Student: The target is a helix-turn-helix transcriptional regulator from Clostridioides: MLKQARKNKNLTQKQLSKIANISQSYISRLEQDIFINSPTIRQIISLSKALDISAYKLSNYFINKENAYNKKR

The starting antibody Fv, with VH and VL each numbered sequentially, is: VH: EVQLQQSGAELVKPGASVKLSCKASGYTFTDYYYYWVKQRPGQGPEWIGEIDPKNDKTKFNEKFKSKATLTVDKSSSTAYIQLSSLTSEDSAVYYCSSGKNARMGLSDDEYWGQGTTLTVSS VL: DVVMTQTPKFLLVSAGDRVTITCKASQSIFKKLAWYQQKPGQSPKLLIYYAVLRATGVPDRFTGSGYGTDFTFTISAVQAEDLAVYFCQQADSYPPTFGGGTKLEIK

Computed backbone of the complex, before any changes:
């Protein structure tokens, strides 16, 4: 979801990092299919604005990833 | 080599219509949005509207919605603006511009034509 | 429409001077702001997009910053070829709107 939205805007991870004020390494990890740490609400809002995607859809995406990870534990 | 080549200057009478052209080359025509911008001397530019050549969908500044019609011809890789019911207020330089995103100014991949001067004189 | 208030309208400076131009938006536009250069007799040229990203081929002396409603464009050491009018433009909502411009002249 996140990686494709970034590519649709023709942005590199470094460019998105500058726009959203999120480290490039964290953006790279957030784009992976595996779960790590979920972003803050502020970060979700910044990403949604930068990428012209629904903040609610992006929130649901990360909520679902965290729920799936917790079930496997 | 990317190029947006606009049609030549126009001198027209009030009440007439004019159709200005913008021929794109050096990239795939349908991969870009086409924007039209009006600029009168000593003033900032005004965005008129945009067209997506993939589906012919347009967006207009309400100020120009009844004044301007945007079309494309994919076979000639050309975007057009038609301006109707011309008055002296329509005398300006008209630019075409292209970019990868709806709404200009959001992508490095943005190109501009040289502009077409329109003079409406009685 | 989002109103872009650009200041100053005119600057007369010497080569090597630092130039600062500001734009204020009538509502938050996040970072969806572009800066353009228009040299005499030429079409506009995109310098900065997303408030902070430099377009390809644009020299390092041109920088942008800001978010929300307050944006700044800086030329760190002005050169003679920088004589132009500079415009900000918001891209957050339709219609995209431009500032009134800043005319930069070099002594």
């Amino acid at each position: 979801m996140l990686k494709q939205a970034r590519k649709n805007k023709n942005l590199t991870q470094k460019q998105l990092s500058k726009i959203a004020n999120i480290s490039q390494s964290y953006i790279s990890r957030l784009e992976q299919d595996i779960f790590i740490n979920s972003p803050t609400i502020r970060q979700i809002i910044s990403l949604s604005k930068a990428l012209d995607i629904s903040a609610y859809k992006l929130s649901n995406y990360f909520i679902n990833k965290e729920n799936a990870y917790n079930k496997k534990r | 080599e990317v190029q947006l080549q606009q049609s030549g200057a126009e001198l027209v009478k009030p009440g007439a219509s004019v159709k200005l052209s913008c021929k794109a080359s050096g990239y795939t025509f349908t991969d870009y949005y086409y924007y039209w911008v009006k600029q009168r001397p000593g003033q900032g530019p005004e965005w008129i509207g945009e067209i997506d050549p993939k589906n012919d969908k347009t967006k207009f500044n309400e100020k120009f919605k009844s004044k301007a019609t945007l079309t494309v011809d994919k076979s000639s890789s050309t975007a057009y603006i038609q301006l109707s019911s011309l008055t002296s207020e329509d005398s300006a330089v008209y630019y075409c511009s292209s970019g990868k995103n709806a709404r200009m100014g959001l992508s490095d991949d943005e190109y501009w034509g040289q502009g077409t001067t329109l003079t409406v004189s009685s | 429409d989002v109103v872009m208030t650009q200041t100053p309208k005119f600057l007369l400076v010497s080569a090597g001077d630092r130039v600062t131009i500001t734009c204020k938006a009538s509502q938050s536009i996040f970072k969806k702001l572009a800066w353009y250069q228009q040299k005499p007799g030429q079409s506009p040229k995109l310098l900065i997009y997303y408030a902070v990203l430099r377009a390809t081929g644009v020299p390092d002396r041109f920088t942008g910053s800001g978010y929300g409603t307050d944006f700044t464009f800086t030329i760190s050491a002005v050169q003679a070829e920088d004589l132009a009018v500079y415009f900000c433009q918001q891209a957050d909502s339709y219609p995209p709107t431009f500032g009134g411009g800043t005319k930069l002249e070099i002594k």

Tutor: All structures and effects on binding here are computed predictions, not measurements.

Student: The first variant combines VH Leu106 to Val with VL Phe30 to Val, Lys32 to Ser and Val52 to Pro. VH Leu106 grazes target Lys9. In VL, Phe30 rests against target Ile19, Lys49 and Ala50, Lys32 bonds to target Asp52 and the Lys49 backbone, and Val52 touches target Lys18.

Tutor: It ranks far lower than the start, which remains our template, the design we build on. No reliable pose emerges. Losing a ring and a salt bridge may matter, but the edits cannot be judged separately.

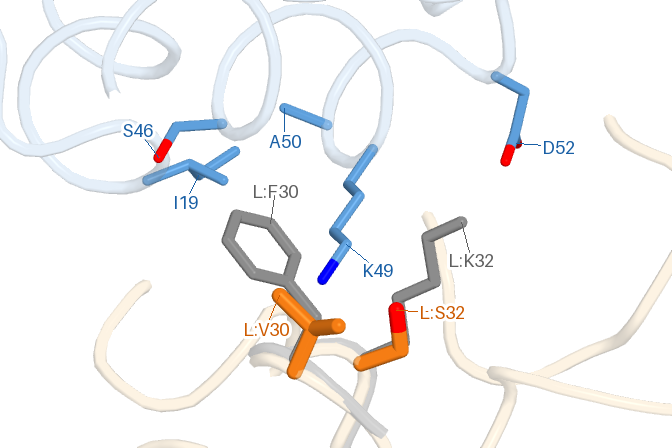
VL Phe30 to Val and Lys32 to Ser are overlaid on the template's pose, with old side chains gray, new ones orange, and target residues, including Ile19, Lys49 and Asp52, blue. These views use one predicted model apiece and draw its polar contacts as dashes; only those that persist from model to model count as bonds in the text.

Student: What about VH Asn101 to His? The asparagine only brushes target Asn8, Lys9 and Asn10.

Tutor: The ranking is essentially unchanged, so the template stays. Histidine settles against target Lys9, while VL Tyr49 loses its hydrogen bond to target Gln15, perhaps an even trade.

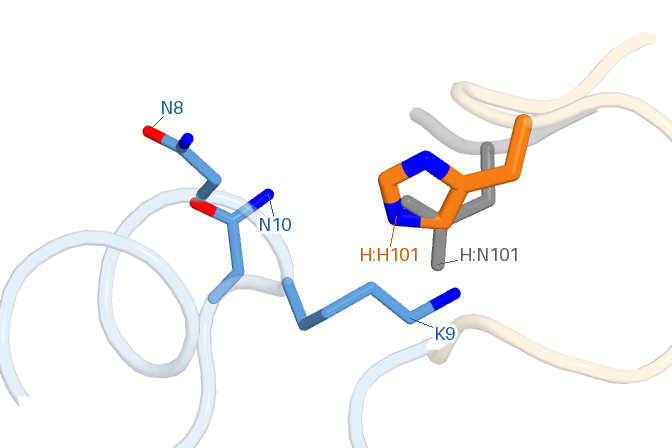
VH Asn101 to His is shown beside target Asn8, Lys9 and Asn10.

Student: And VL Tyr49 to Trp, at the framework position that makes that bond to Gln15?

Tutor: This is favored by the calculation and becomes the template. Tryptophan lies against target Leu11 and Gln15, and VH Asn101 gains a hydrogen bond to the target's Lys9 backbone. The broader ring probably covers enough nonpolar surface to outweigh the lost hydroxyl bond.

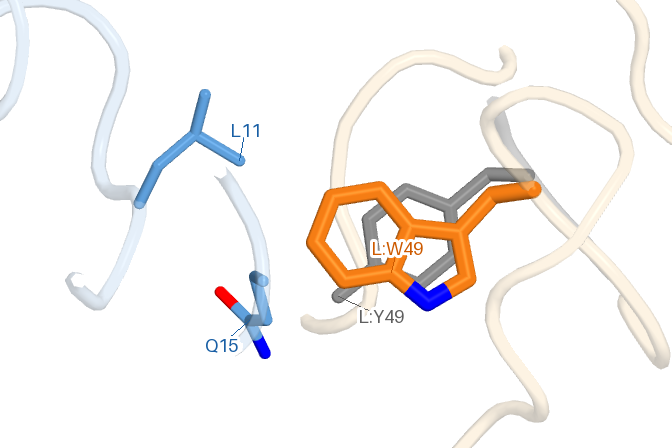
VL Tyr49 to Trp appears with target Leu11 and Gln15.

Student: Next is VL Phe30 to Ile, replacing the ring that spans target Ile19, Lys49 and Ala50.

Tutor: It ranks far lower. Isoleucine reaches only Lys49, and VL Lys31 and Tyr50 lose hydrogen bonds to the target backbone at Ile19 and Ala50, respectively. Being hydrophobic seems insufficient here: the ring's reach may also keep its neighbors seated.

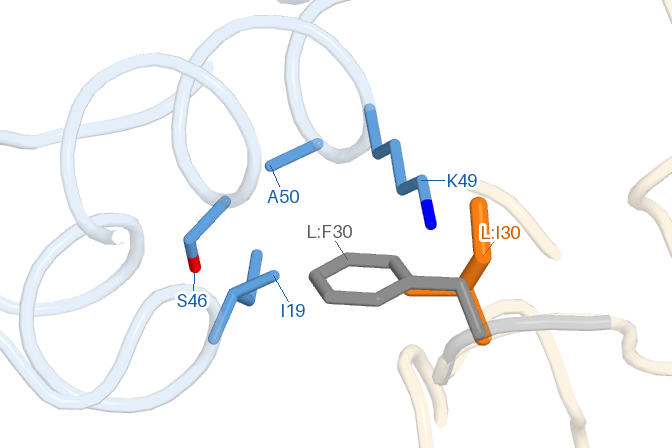
VL Phe30 to Ile is drawn with target Ile19, Lys49 and Ala50.

Student: Suppose VL Phe30 to Val comes with VL Tyr50 to Trp. Like Phe30, Tyr50 touches target Ile19, and it also bonds to the Ala50 backbone.

Tutor: The pair is disfavored. Valine touches only target Lys49, tryptophan meets Ile19 and Ala50, and VL Lys32 loses its bond to the Lys49 backbone. The drop is milder than with Ile30, so tryptophan may partly cover the vacated surface, though neither edit is tested alone.

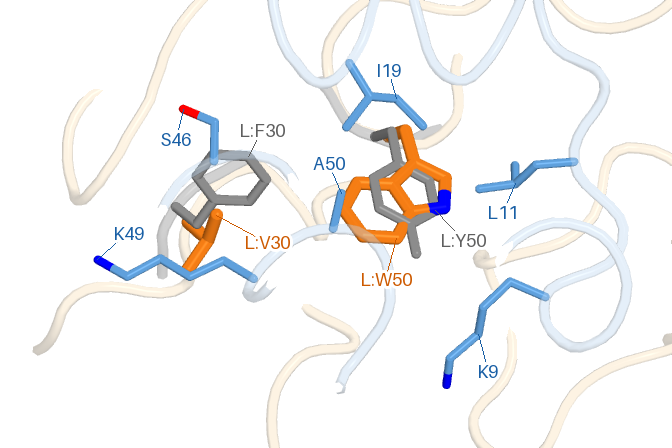
VL Tyr50 to Trp and Phe30 to Val appear near target Leu11, Ile19, Lys49 and Ala50.

Student: How does VL Tyr50 to Ile fare, starting from those same contacts with target Ile19 and Ala50?

Tutor: The calculation strongly disfavors it and gives no dependable placement. A short, branched side chain plausibly cannot replace a flat aromatic face against Ile19.

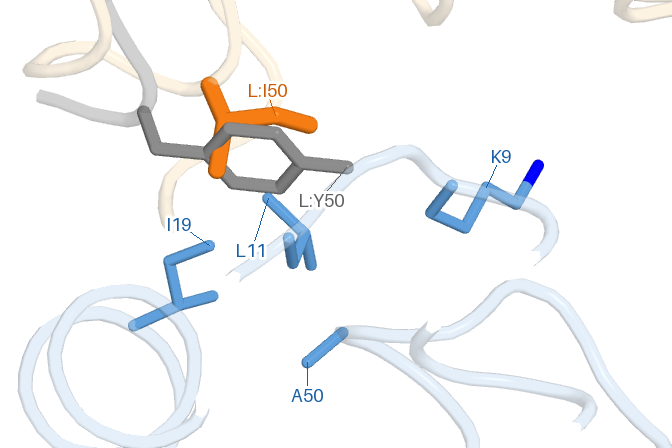
VL Tyr50 to Ile is shown with target Leu11, Ile19 and Ala50.

Student: Now take VL Tyr50 to Phe, removing the hydroxyl that bonds to target Ala50, together with VL Val52 to Leu, where valine touches target Lys18.

Tutor: This variant ranks higher, and both edits join Trp49 in the template. Phe50 still meets target Ile19, so the backbone bond appears dispensable while the ring remains. Leu52 stays on Lys18 and may fit its hydrocarbon stem better. Either edit could supply the gain.

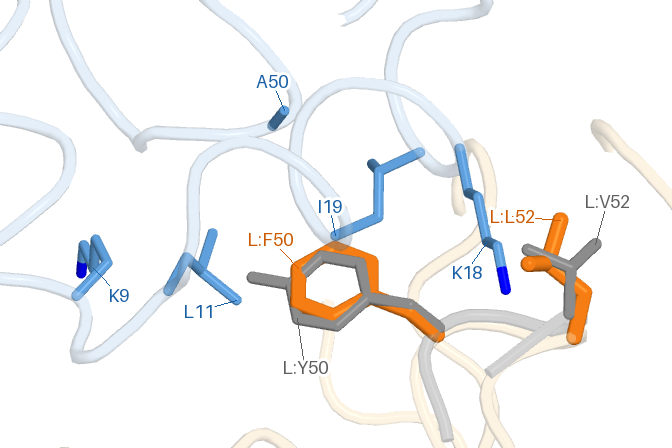
VL Tyr50 to Phe and Val52 to Leu are drawn with target Lys18, Ile19 and Ala50.

Student: What happens with the reversal VL Trp49 to Tyr? The tryptophan currently covers target Leu11 and Gln15.

Tutor: That ranks lower, so Trp49 stays. Tyrosine regains the Gln15 hydrogen bond but gives up Leu11, and VH Asn101 loses bonds to target Asn10 and the Lys9 backbone. A like-charge encounter between VH Arg103 and target Lys9 also disappears, apparently without making up the loss.

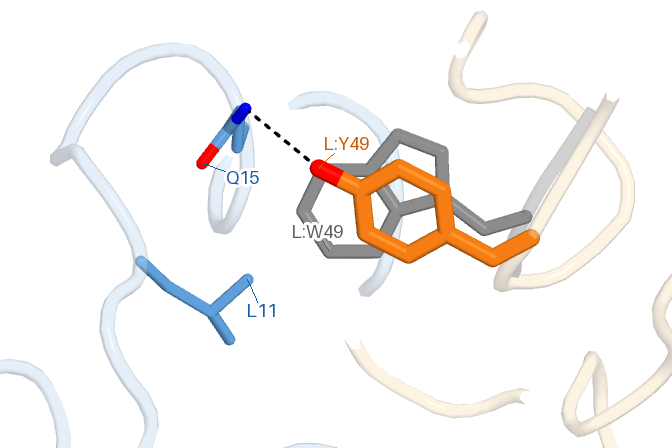
VL Trp49 to Tyr appears beside target Leu11 and Gln15.

Student: Consider VL Phe30 to Leu with Lys31 to Arg. Phe30 covers target Ile19, Lys49 and Ala50, while Lys31 leans on Ile19 and bonds to the Lys18 and Ile19 backbone.

Tutor: It is heavily disfavored, with no trustworthy pose to inspect. Ring loss would fit the earlier results at position 30, although the bulkier tip of arginine could also disturb the backbone bonds.

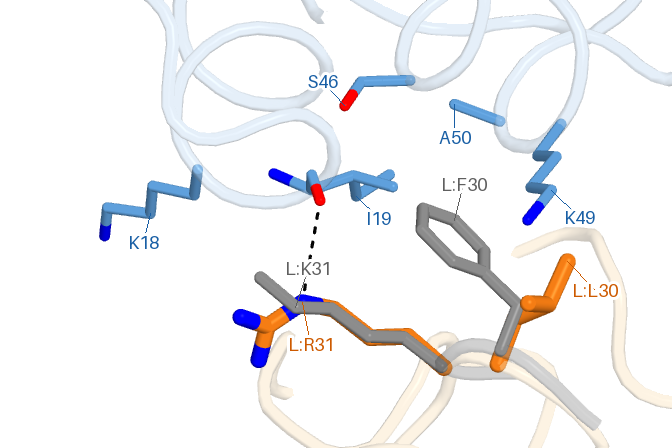
VL Phe30 to Leu and Lys31 to Arg are shown with target Lys18, Ile19, Lys49 and Ala50.

Student: Another variant has VH Arg103 to Lys, plus VL Phe30 to Trp, Phe50 to Leu and Leu52 to Thr. Arg103 forms a salt bridge with target Asp52 and lies near Lys9. Both phenylalanines touch target Ile19, and Leu52 meets Lys18.

Tutor: It ranks far below the template, and its placement is uncertain. Changing both rings on Ile19 is a possible cause, but this does not show how Trp30 alone would fare.

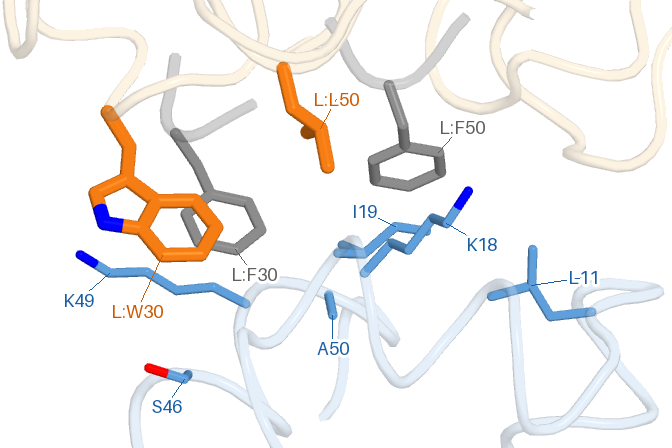
VL Phe30 to Trp and Phe50 to Leu appear with target Leu11, Ile19, Lys49 and Ala50.

Student: What of VH Gly99 to Ser, Ala102 to Pro, Arg103 to Lys and Asp108 to Ser, all in CDR-H3? Only Arg103 has steady target contacts, with Asp52 and Lys9.

Tutor: The calculation favors this set, and all four enter the template. Ser108 just grazes target Gln15, and the others make no lasting contact, so both the salt bridge and the repulsion from Lys9 are gone. Relieving that repulsion or stiffening the loop with proline might help, but the contacts do not settle why.

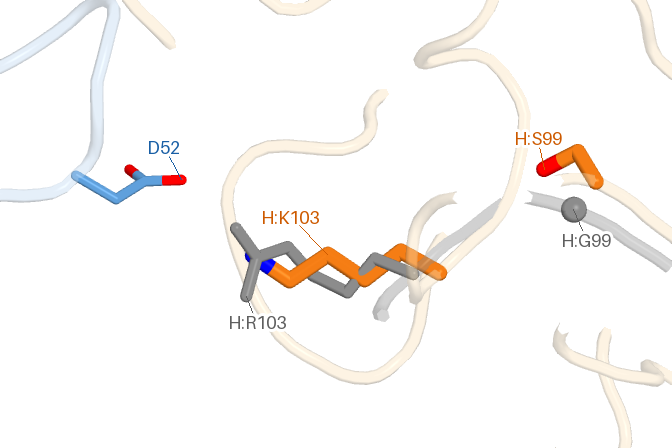
VH Arg103 to Lys and Gly99 to Ser are drawn with target Asp52.

Student: Next come VH Asn101 to His and Met104 to Phe, with VL Trp49 to Tyr and Phe50 to Tyr. Asn101 bonds to target Asn10 and the Lys9 backbone, and Met104 has no stable partner. Trp49 covers target Leu11 and Gln15, and Phe50 meets Ile19.

Tutor: This ranks much lower. His101 touches target Lys9 without either bond, Phe104 stays unengaged, and Tyr49 scarcely reaches Gln15. VH Lys100 also leaves target Asn10, and VL Leu53 leaves Lys18. Tyr50 recovers its bond to the target's Ala50 backbone, seemingly too little to offset these losses.

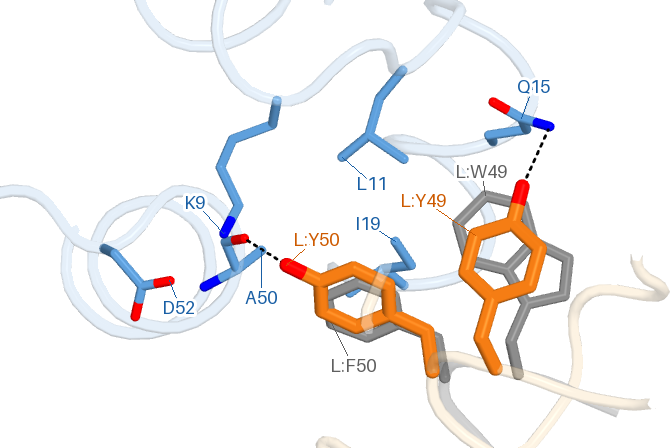
VL Phe50 to Tyr and Trp49 to Tyr appear with target Leu11, Gln15, Ile19 and Ala50.

Student: And VL Phe30 to Tyr with Leu53 to Tyr? Phe30 sits on target Ile19, Lys49 and Ala50, and Leu53 nestles among Gln15, Lys18 and Ile19.

Tutor: The pair is strongly disfavored and yields no convincing pose. Tyrosine may be too large at 53, or its hydroxyl may be costly to bury at 30.

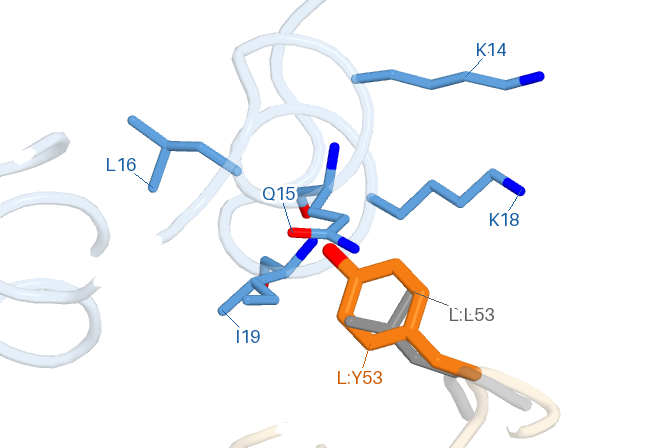
VL Leu53 to Tyr is overlaid on the template's pose near target Gln15, Lys18 and Ile19.

Student: How about VH Lys100 to His, with VL Phe30 to Leu, Leu52 to Met and Leu53 to Val? Lys100 touches target Asn10, Phe30 and Leu53 share Ile19, and both leucines meet Lys18.

Tutor: It ranks far lower, and the complex cannot be placed reliably. Shrinking two side chains around Ile19 is a reasonable suspect, though the other edits may contribute.

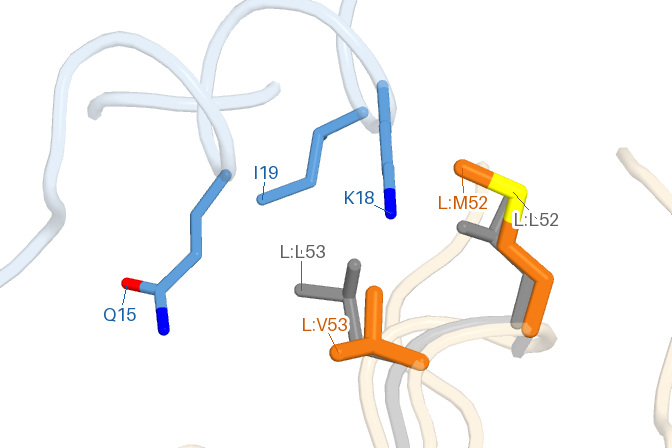
VL Leu53 to Val and Leu52 to Met are overlaid on the template's pose beside target Gln15, Lys18 and Ile19.

Student: What does VL Leu53 to Val do alone, given leucine's contacts with target Gln15, Lys18 and Ile19?

Tutor: It is sharply disfavored by the calculation. Valine keeps only a faint touch on Ile19. Being one carbon shorter, it probably cannot reach the helix surface that leucine covers.

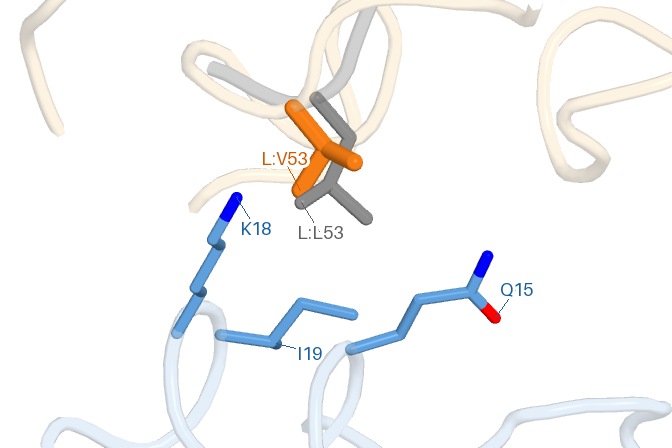
VL Leu53 to Val is shown with target Gln15, Lys18 and Ile19.

Student: Which design comes out best overall?

Tutor: The template carrying VH Ser99, Pro102, Lys103 and Ser108, with VL Trp49, Phe50 and Leu52. It ranks far higher than the start and has a confidently predicted interface: VH: EVQLQQSGAELVKPGASVKLSCKASGYTFTDYYYYWVKQRPGQGPEWIGEIDPKNDKTKFNEKFKSKATLTVDKSSSTAYIQLSSLTSEDSAVYYCSSSKNPKMGLSSDEYWGQGTTLTVSS VL: DVVMTQTPKFLLVSAGDRVTITCKASQSIFKKLAWYQQKPGQSPKLLIWFALLRATGVPDRFTGSGYGTDFTFTISAVQAEDLAVYFCQQADSYPPTFGGGTKLEIK

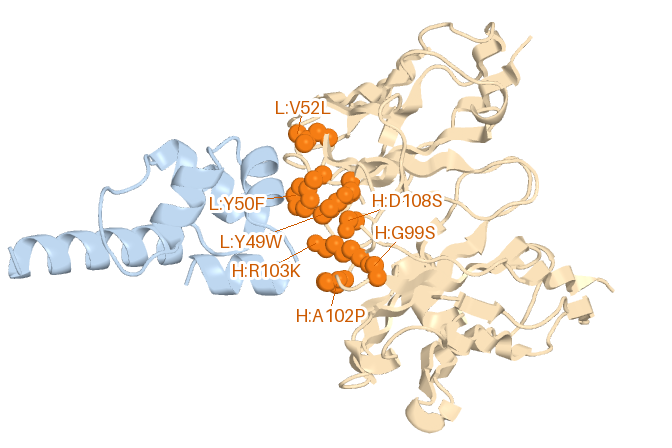
The whole final complex shows the target in pale blue and the binder in pale orange, with side chains that differ from the start as orange spheres.

Student: So what does this target want from a binder?

Tutor: The predictions favor close nonpolar packing around target Ile19, supplied by VL: phenylalanine at 30, an aromatic ring at 50 and leucine at 53. They prefer tryptophan to tyrosine at VL 49, over target Leu11 and Gln15, and favor VL Leu52 against target Lys18 when paired with Phe50.

Polar contacts surround this patch, though their individual worth is less clear. VL Lys31 and Lys32 bond to the target backbone, Lys32 pairs with target Asp52, and VH Lys100 and Asn101 engage the target around Asn10. The CDR-H3 edits are supported only as a group, in which the VH Arg103 salt bridge is expendable.

For predicted binding, avoid smaller aliphatic side chains at VL 30, 50 and 53, and avoid trading the broad ring at VL 49 for a hydrogen bond.